# Nanobody mutations against the RecX surface: a residue-by-residue walkthrough

The surface this nanobody covers on its target, the regulatory protein RecX from Nitrincola, is mixed: parts of several helices plus a loop, offering nonpolar patches, an arginine and a cluster of acidic residues. The sequence used may be only one domain of the protein. Both the structures and the calls on whether a mutation helps, hurts or leaves binding alone come from computation, not from the bench.

Target sequence: MKTPLDAAALKNRVIGLLARREYSRLELIQRLRQQAASVSILNNVLDALEQDGYLSDQRCAESFIRQRLGQYWGPKRIRYELQQKGIPASLINRLLEEADPDWDALALNLATKRFDLSGRADLKEQAKRLRYLVNYGFSYDQAQRALKTDLM

Starting nanobody: QVQLVESGGGLVQAGGSLRLSCAASGRTESIYAMGWFRQAPGKERESVAAIRWSGGSTHYADSVKGRFTISRDNSKNTVYLQMNSLKPEDTAVYYCAAQDIGVRFLESYISYWGQGTQVTVSS

The predicted pose of the binder on its target:
Amino acid sequence: MKTPLDAAALKNRVIGLLARREYSRLELIQRLRQQAASVSILNNVLDALEQDGYLSDQRCAESFIRQRLGQYWGPKRIRYELQQKGIPASLINRLLEEADPDWDALALNLATKRFDLSGRADLKEQAKRLRYLVNYGFSYDQAQRALKTDLM
Amino acid sequence: QVQLVESGGGLVQAGGSLRLSCAASGRTESIYAMGWFRQAPGKERESVAAIRWSGGSTHYADSVKGRFTISRDNSKNTVYLQMNSLKPEDTAVYYCAAQDIGVRFLESYISYWGQGTQVTVSS
Repeated sequence: MKTPLDAAALKNRVIGLLARREYSRLELIQRLRQQAASVSILNNVLDALEQDGYLSDQRCAESFIRQRLGQYWGPKRIRYELQQKGIPASLINRLLEEADPDWDALALNLATKRFDLSGRADLKEQAKRLRYLVNYGFSYDQAQRALKTDLM
Repeated sequence: QVQLVESGGGLVQAGGSLRLSCAASGRTESIYAMGWFRQAPGKERESVAAIRWSGGSTHYADSVKGRFTISRDNSKNTVYLQMNSLKPEDTAVYYCAAQDIGVRFLESYISYWGQGTQVTVSS
């Protein structure tokens, strides 16, 4: 039914994808596995592109971290998503340590962007706000500090 | 948008001093930190010093600790770099930089750049 992609077609497809953004190796495998003539051919193409410097898990993780910090994501969610991309925990830890995020400032930025914090919030609204920050990957303590500091 | 304008560069003899200034204008309320990078010929641009917009905490590259002091004038949206005991290896183009998110003062996280000012230290 569908014509499988040979090595040349896979290479062109991957180069096209990488021209738009960085990808992890695992992301490319997951995206192309069902289109490739075989998993072995796909792996050989990815090995060559990695050898030539077109494919890099480190650049993918760096780009992802930079983008998500700019969107005020918390550490738990950033780590989870990078693990799902197949990025090793040691690389994740090193890259986050290099960025040295001010998680309290990021949590406050998110809260200020999402909520009108000028008024007093009742217990239901406080719980909703806390859950929203925790869903963005902040710890309970980080979320509580962010909401408490802005409420004065 | 934030605009950054550097001043104060020039030629100075080794052991001398210079004071760089960077005036921020535009939407300056979004600034988290400001500071300075430098780039010597043939080298990568490196962080020199940074100051947090709120609270005034500072960071310095090891190569300039004890010789350079970063400070801020709250009333003028201006950051200063006092450079003392200058060495020929301090020769570089110095760039004012600002970031609007709370992370380490690294080139990849800088939101706004000045055009740079030349500092030349002769022996």

Numbering runs sequentially along each chain, so it won't match standard antibody schemes. Both chains have an Asp100, so watch which one is meant.

In the starting model, CDR3 does most of the work. Binder Ile101 and Tyr109 pack around target Arg66, Leu69, Gly70 and Ala99, while binder Val103 sits on target Pro101. Binder Arg104 reaches the backbone of target Glu97 and Glu98 and pairs with the charge of target Asp100. Binder Gly102 shares a backbone hydrogen bond with target Asp102, which also meets Tyr32 from CDR1 and Arg52 from CDR2. This design is the first incumbent.

## I101R with G102R

Both mutations put arginine at neighboring CDR3 positions. Ile101 packs on target Leu69 and Gly70; Gly102 makes the backbone hydrogen bond with target Asp102. In simulations of the complex, this variant is predicted to bind far less favorably than the incumbent, which stays. The model gives no trustworthy placement for either arginine. A likely reason is that a charged side chain suits the nonpolar spot at 101 poorly.

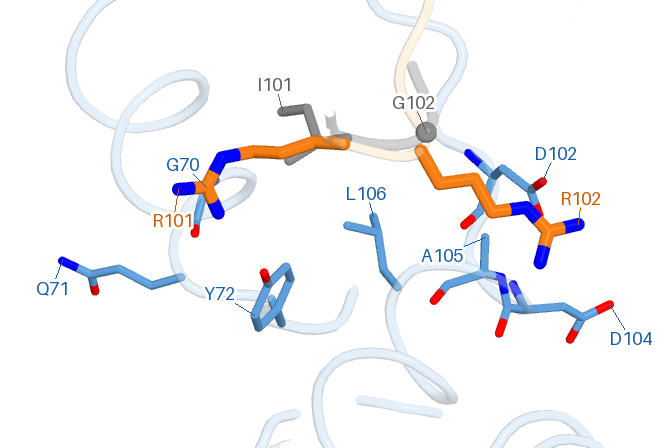
Binder mutations I101R and G102R laid onto the earlier design's pose near target Gly70, Asp102 and Ala105, with old side chains gray, new ones orange and target residues blue. Here and below, any dashes link polar atoms that lie close in one sampled model; the description keeps to bonds found in a majority of the models.

## Y32R with Y109F

Tyr32 in CDR1 hydrogen-bonds to target Asp102 and packs on it and Ala105. Tyr109, late in CDR3, packs on target Arg66, Leu69 and Ala99. Following Y32R and Y109F together, predicted binding is greatly reduced, so the incumbent is kept. Neither new residue is placed reliably. Arg32 could in principle attract Asp102, and Phe109 keeps the aromatic ring, so the contacts don't say which mutation does the damage.

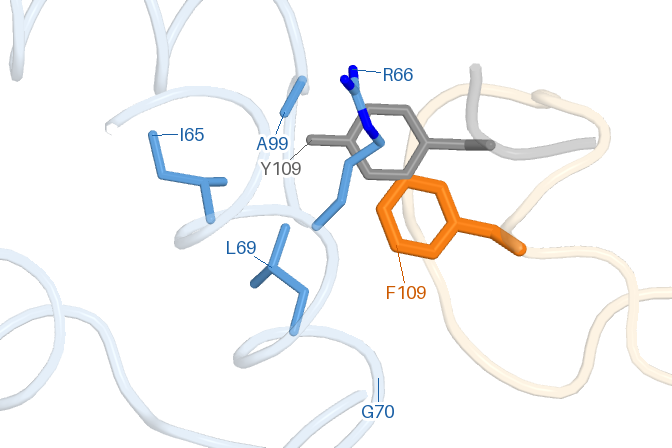
The binder mutation Y109F beside target Arg66, Leu69 and Ala99.

## D100L with G102M

Binder Asp100 has no steady contact with the target, and Gly102 offers only its backbone hydrogen bond to target Asp102. The double variant looks like a better binder than the incumbent in the predictions, and it becomes the new incumbent. Met102 keeps the backbone bond and now packs on target Ala105, Leu106 and Asn109. Leu100 still touches nothing steadily. The gain probably owes something to the nonpolar side chain that glycine lacked, though the pair was never split. It comes despite the loss of the salt bridge between binder Arg104 and target Asp100.

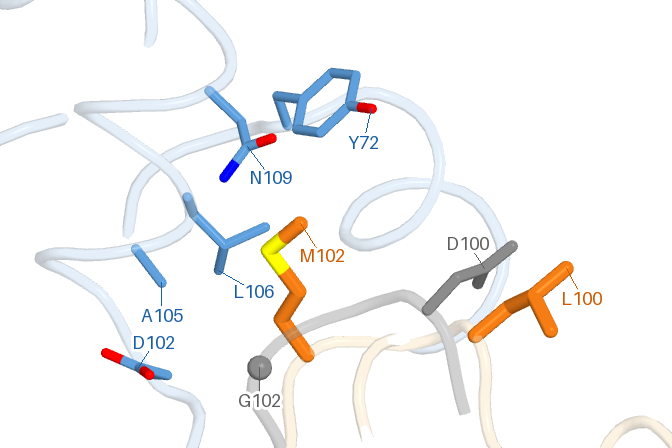
Binder mutations G102M and D100L near target Asp102, Ala105, Leu106 and Asn109.

## Y32F with R104D

Y32F removes the hydroxyl from a tyrosine that hydrogen-bonds to and packs on target Asp102. R104D replaces an arginine whose side chain bonds to the backbone of target Glu97 and Glu98, and whose own backbone pairs with Ala99.

log: mut=Y32F+R104D vs ref=the incumbent -> much worse (predicted).

The incumbent stays, and neither replacement settles into a dependable position. The reversed charge at 104 is a plausible culprit, since it places an acid beside target Glu97, Glu98 and Asp100.

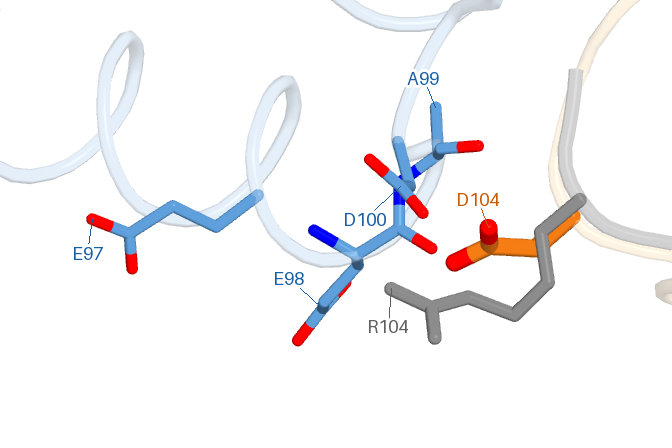
The binder mutation R104D laid onto the earlier design's pose beside target Glu97, Glu98, Ala99 and Asp100.

## I101Q with Y109E

Here two residues in the nonpolar part of the interface become polar or charged. Ile101 packs on target Leu69, and Tyr109 on Arg66 and Ala99. In simulations of the complex, the variant is expected to bind far less favorably than the incumbent, which is retained. The Gln101 side chain does gain a hydrogen bond to the backbone of target Arg66, but Glu109 makes only slight contact with that arginine, and the backbone hydrogen bond from binder Ser108 to Arg66 disappears. The new polar contacts seemingly don't repay the lost packing.

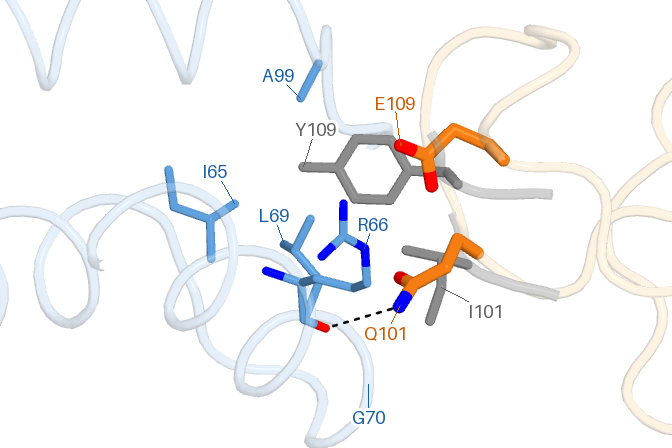
Binder mutations I101Q and Y109E around target Arg66, Leu69 and Ala99.

## G55S with I101L

Gly55 in CDR2 has no steady target contact, while Ile101 packs on target Leu69. Following these two mutations, predicted binding is enhanced, and the variant takes over as incumbent. Ser55 remains without a steady contact. Leu101 packs on both Arg66 and Leu69 of the target, and binder Arg104 regains its salt bridge with target Asp100. Leucine has the same size as isoleucine but a different shape, which may let it cover more here; the share due to G55S is unknown.

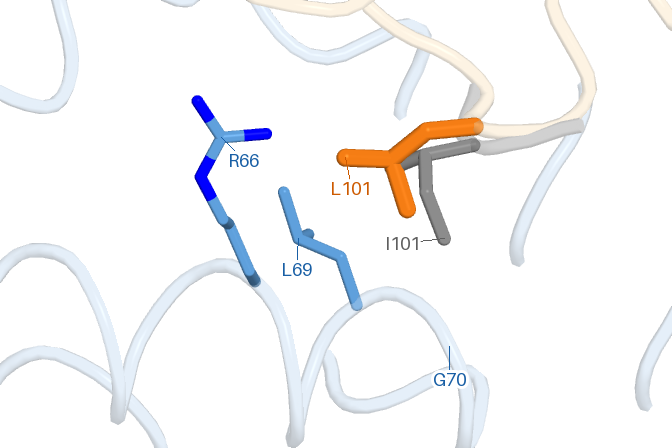
The binder mutation I101L beside target Arg66, Leu69 and Gly70.

## S108M with Y109F

Ser108 uses its backbone to hydrogen-bond to target Arg66, and neighboring Tyr109 packs on Arg66 and Ala99. The variant looks like a much worse binder than the incumbent by prediction, and it is dropped. Neither Met108 nor Phe109 gets a position worth trusting. Methionine is far bulkier than serine and may crowd this spot, but since Y109F came along, the cause stays open.

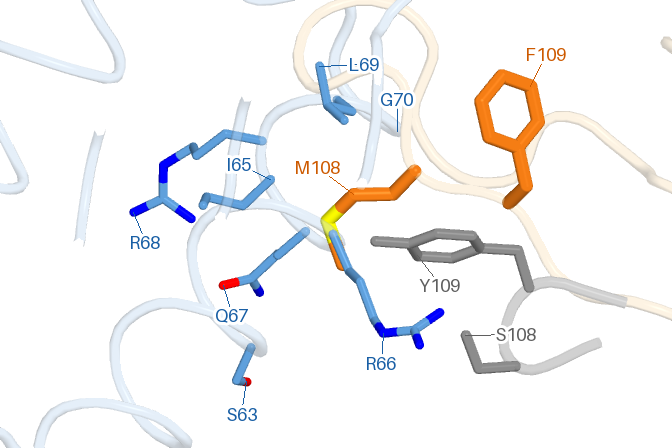
Binder mutations S108M and Y109F laid onto the earlier design's pose near target Arg66, Gln67 and Leu69.

## L101F with Y109E

Leu101 packs on target Arg66 and Leu69; Tyr109 packs on Arg66 and Ala99. One mutation brings in a larger aromatic, the other an acid.

log: mut=L101F+Y109E vs ref=the incumbent -> far worse, as predicted by the model.

The incumbent carries on. The modelled positions of both new side chains are too uncertain to read. Glu109 would again give up tyrosine's nonpolar ring, a likely part of the problem, while the effect of Phe101 can't be separated.

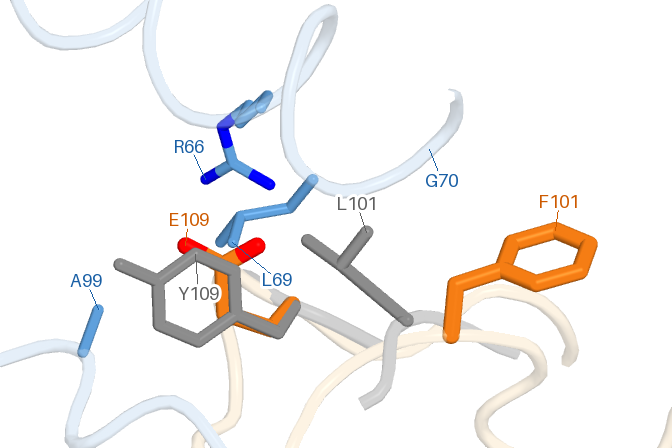
Binder mutations L101F and Y109E laid onto the earlier design's pose around target Arg66, Leu69 and Ala99.

## L101M with Y109N

The same two positions change again, from the same starting contacts: Leu101 on target Arg66 and Leu69, Tyr109 on Arg66 and Ala99. In simulations of the complex, this variant is predicted to bind less favorably than the incumbent, which keeps its place. Met101 packs only on Arg66, and Asn109 trades packing for a hydrogen bond to Arg66. Binder Arg104 also loses its salt bridge with target Asp100, and Val103 its packing on Pro101. Asparagine's small polar side chain probably can't replace the tyrosine ring.

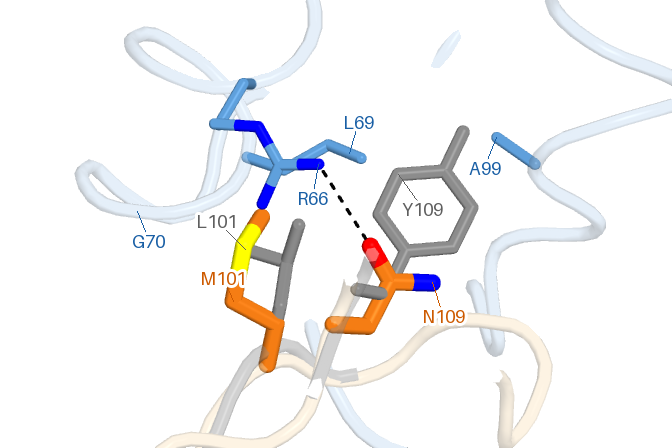
Binder mutations L101M and Y109N near target Arg66, Leu69, Gly70 and Ala99.

## Y32T with L101I

Y32T swaps an aromatic that hydrogen-bonds to and packs on target Asp102 for a small polar residue. L101I restores the original isoleucine where leucine packs on target Arg66 and Leu69. Following both, predicted binding is strongly reduced, and the incumbent remains. Neither residue has a dependable modelled position. Threonine can still hydrogen-bond but has no ring to pack with, which may matter.

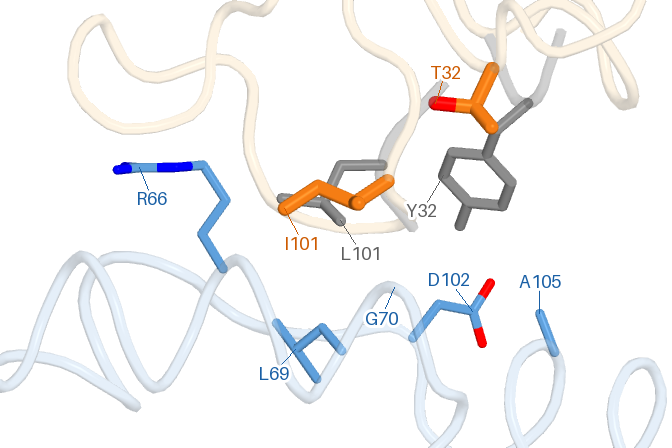
Binder mutations L101I and Y32T near target Arg66, Leu69, Asp102 and Ala105.

## M102T with V103H

Met102 combines its backbone hydrogen bond to target Asp102 with packing on Ala105, Leu106 and Asn109. Val103 packs on target Ala99 and Pro101. The variant looks like a far worse binder than the incumbent in the computed ranking, so nothing is carried forward. Both new residues lack a reliable placement. Threonine is shorter and more polar than methionine, so it would probably fill the nonpolar contact less well.

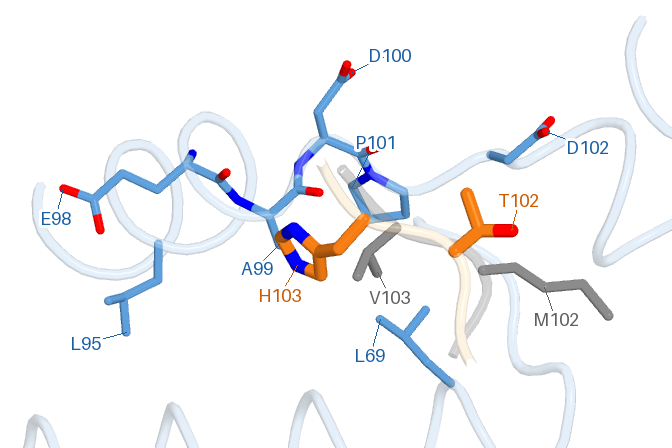
Binder mutations M102T and V103H laid onto the earlier design's pose near target Ala99, Pro101 and Asp102.

## R52K with V103A

Arg52 in CDR2 forms a salt bridge with target Asp102, and Val103 packs on target Ala99 and Pro101.

log: mut=R52K+V103A vs ref=the incumbent -> better (predicted).

This variant is the new incumbent. Lys52 keeps the salt bridge, as its positive charge allows. Ala103 has only light contact with the loop around target Asp100 and Pro101. The contacts don't explain the gain; a smaller residue at 103 may simply sit more easily there.

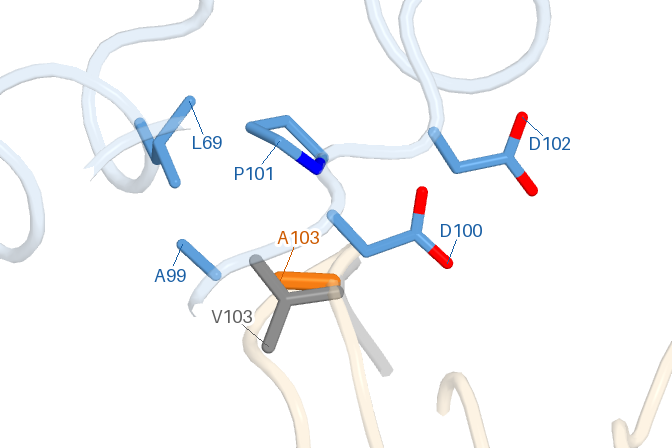
The binder mutation V103A beside target Leu69, Ala99, Asp100, Pro101 and Asp102.

## L101I with A103V

Both mutations restore starting residues: isoleucine where Leu101 packs on target Arg66 and Leu69, and valine where Ala103 lightly touches the Ala99 to Asp102 stretch. In simulations of the complex, the variant is computed to bind far less favorably than the incumbent, which stays. Yet Ile101 still packs on Arg66 and Leu69, and Val103 again packs on Ala99 and Pro101. On contacts alone this looks harmless, so they don't account for the size of the predicted loss.

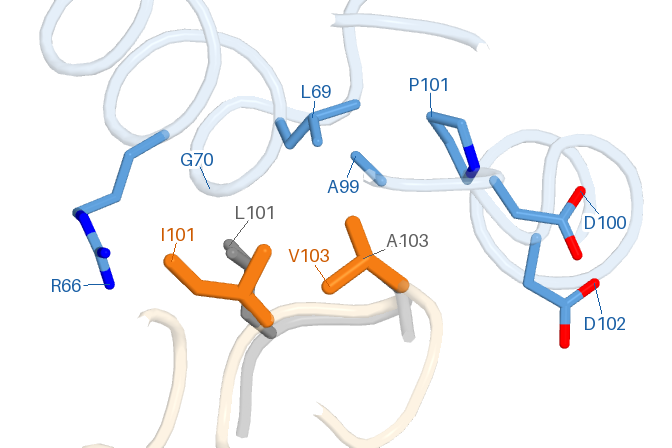
Binder mutations A103V and L101I around target Arg66, Leu69, Ala99 and Pro101.

## S108T with Y109M

Ser108 now only grazes target Arg66, while Tyr109 still packs on Arg66 and Ala99. Following S108T and Y109M, predicted binding is sharply reduced, and the incumbent is unchanged. The model can't place either new residue with confidence. Methionine is nonpolar but not aromatic, so the loss of the ring is a reasonable suspect, with S108T a possible contributor.

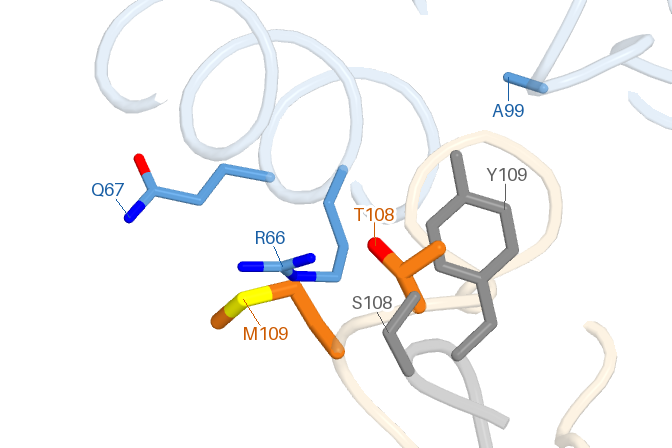
Binder mutations Y109M and S108T laid onto the earlier design's pose near target Arg66, Gln67 and Ala99.

## A103S with R104Y

Ala103 makes light contacts along the target loop. Arg104 holds the backbone of target Glu97 and Glu98 through its side chain, pairs backbone to backbone with Ala99 and Asp100, and forms a salt bridge with Asp100. The variant looks like a much worse binder than the incumbent, according to the model, and is set aside. Neither residue is positioned credibly. Tyrosine lacks arginine's positive charge, which probably hurts beside so many acids.

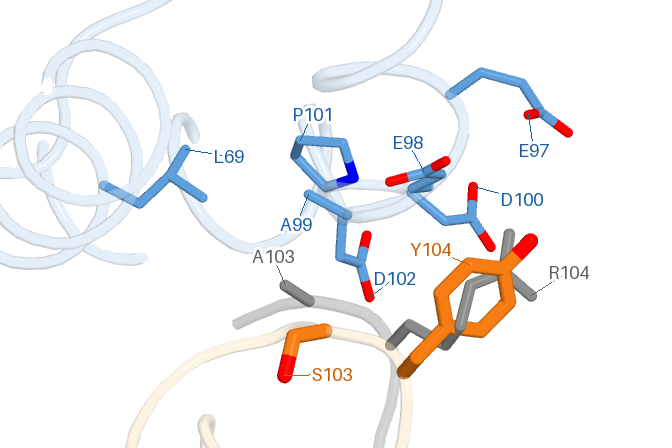
Binder mutations R104Y and A103S laid onto the earlier design's pose near target Glu97, Glu98, Ala99 and Asp100.

## M102A with R104L

Met102 packs on target Ala105, Leu106 and Asn109 besides its backbone bond to Asp102; Arg104 has the same network as above.

log: mut=M102A+R104L vs ref=the incumbent -> worse (predicted).

The incumbent holds. Ala102 keeps the backbone bond but packs only on Leu106. Leu104 retains just a backbone hydrogen bond with Ala99. The shorter side chain and the missing charge both plausibly contribute.

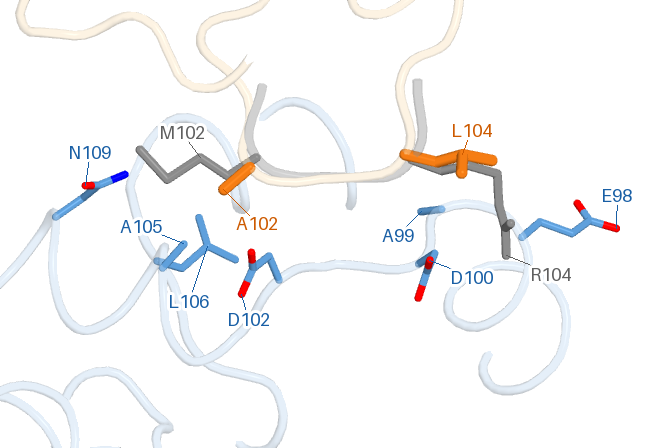
Binder mutations M102A and R104L near target Glu98, Asp100, Ala105, Leu106 and Asn109.

## M102V with Y109A

These mutations trim Met102, which packs on target Ala105, Leu106 and Asn109, and Tyr109, which packs on Arg66 and Ala99. In simulations of the complex, the variant is predicted to bind far less favorably than the incumbent, and it goes no further. Both new positions are modelled without confidence. Two smaller side chains probably leave nonpolar surface uncovered.

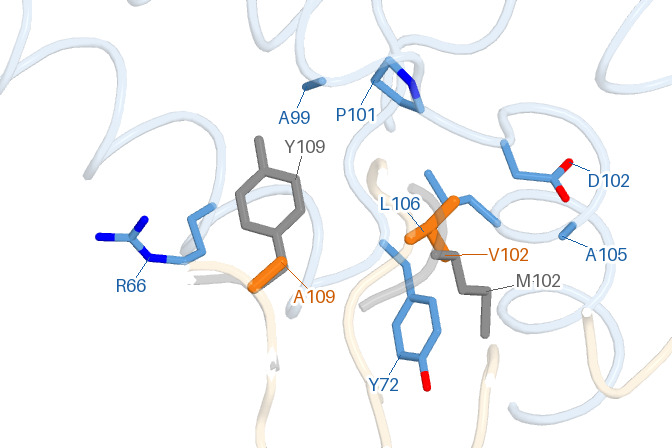
Binder mutations M102V and Y109A laid onto the earlier design's pose near target Arg66, Ala99, Ala105 and Leu106.

## L101Q with R104H

Leu101 packs on target Arg66 and Leu69, and Arg104 has its bonds to Glu97, Glu98, Ala99 and Asp100. Following L101Q and R104H, predicted binding is greatly reduced, leaving the incumbent in place. The Gln101 side chain hydrogen-bonds to the backbone of target Arg66 and Gly70, and binder Tyr109 adds packing on Leu69. His104, however, keeps only the backbone bond with Ala99. Histidine is mostly uncharged at neutral pH, so it is probably a weak stand-in for arginine.

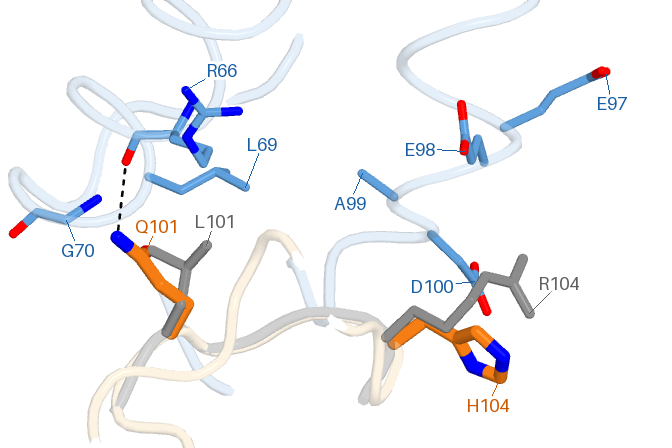
Binder mutations R104H and L101Q near target Arg66, Leu69, Glu97, Glu98 and Asp100.

## The final design

The overall best is the variant that R52K and V103A completed, which also carries G55S, D100L, I101L and G102M. It is predicted to bind far better than the starting nanobody.

Final nanobody: QVQLVESGGGLVQAGGSLRLSCAASGRTESIYAMGWFRQAPGKERESVAAIKWSSGSTHYADSVKGRFTISRDNSKNTVYLQMNSLKPEDTAVYYCAAQLLMARFLESYISYWGQGTQVTVSS

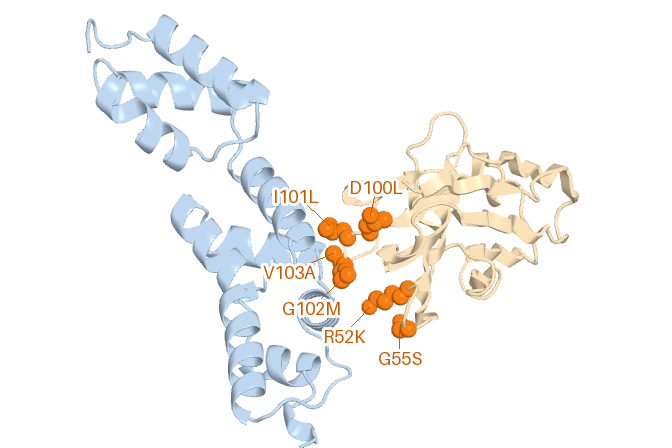
The whole final complex, with the target pale blue, the binder pale orange and the side chains that differ from the start shown as orange spheres.

## What this target wants from a binder

The predictions favor a nonpolar residue at binder 101, against target Arg66 and Leu69. Leucine is the best choice seen, though it arrived with G55S; arginine and glutamine appear only in losing pairs. At 102 they favor methionine, long enough to reach Ala105, Leu106 and Asn109. Arginine, threonine, alanine and valine all sit in variants that lose, each with a partner.

Position 104 calls for arginine, whose charge and hydrogen bonds suit the target's acidic stretch from Glu97 to Asp100. Aspartate, tyrosine, leucine and histidine all fare worse in their pairs. At 52, a positive charge facing target Asp102 is the common feature, and lysine serves at least as part of a winning pair.

Tyrosine looks like the one to keep at 109: phenylalanine, glutamate, asparagine, methionine and alanine all come up in losing variants. Tyr32 has a similar record against arginine, phenylalanine and threonine. None of these was tested alone, so treat both as cautious defaults. The same goes for small residues at 103 and 108, where alanine and serine are the incumbents.

What the predictions advise against, then, is acid at 104, polar replacements in the patch formed by 101 and 109, and trimming 102. The gains that came with G55S and D100L can't be assigned to those mutations, since neither position steadily touches the target.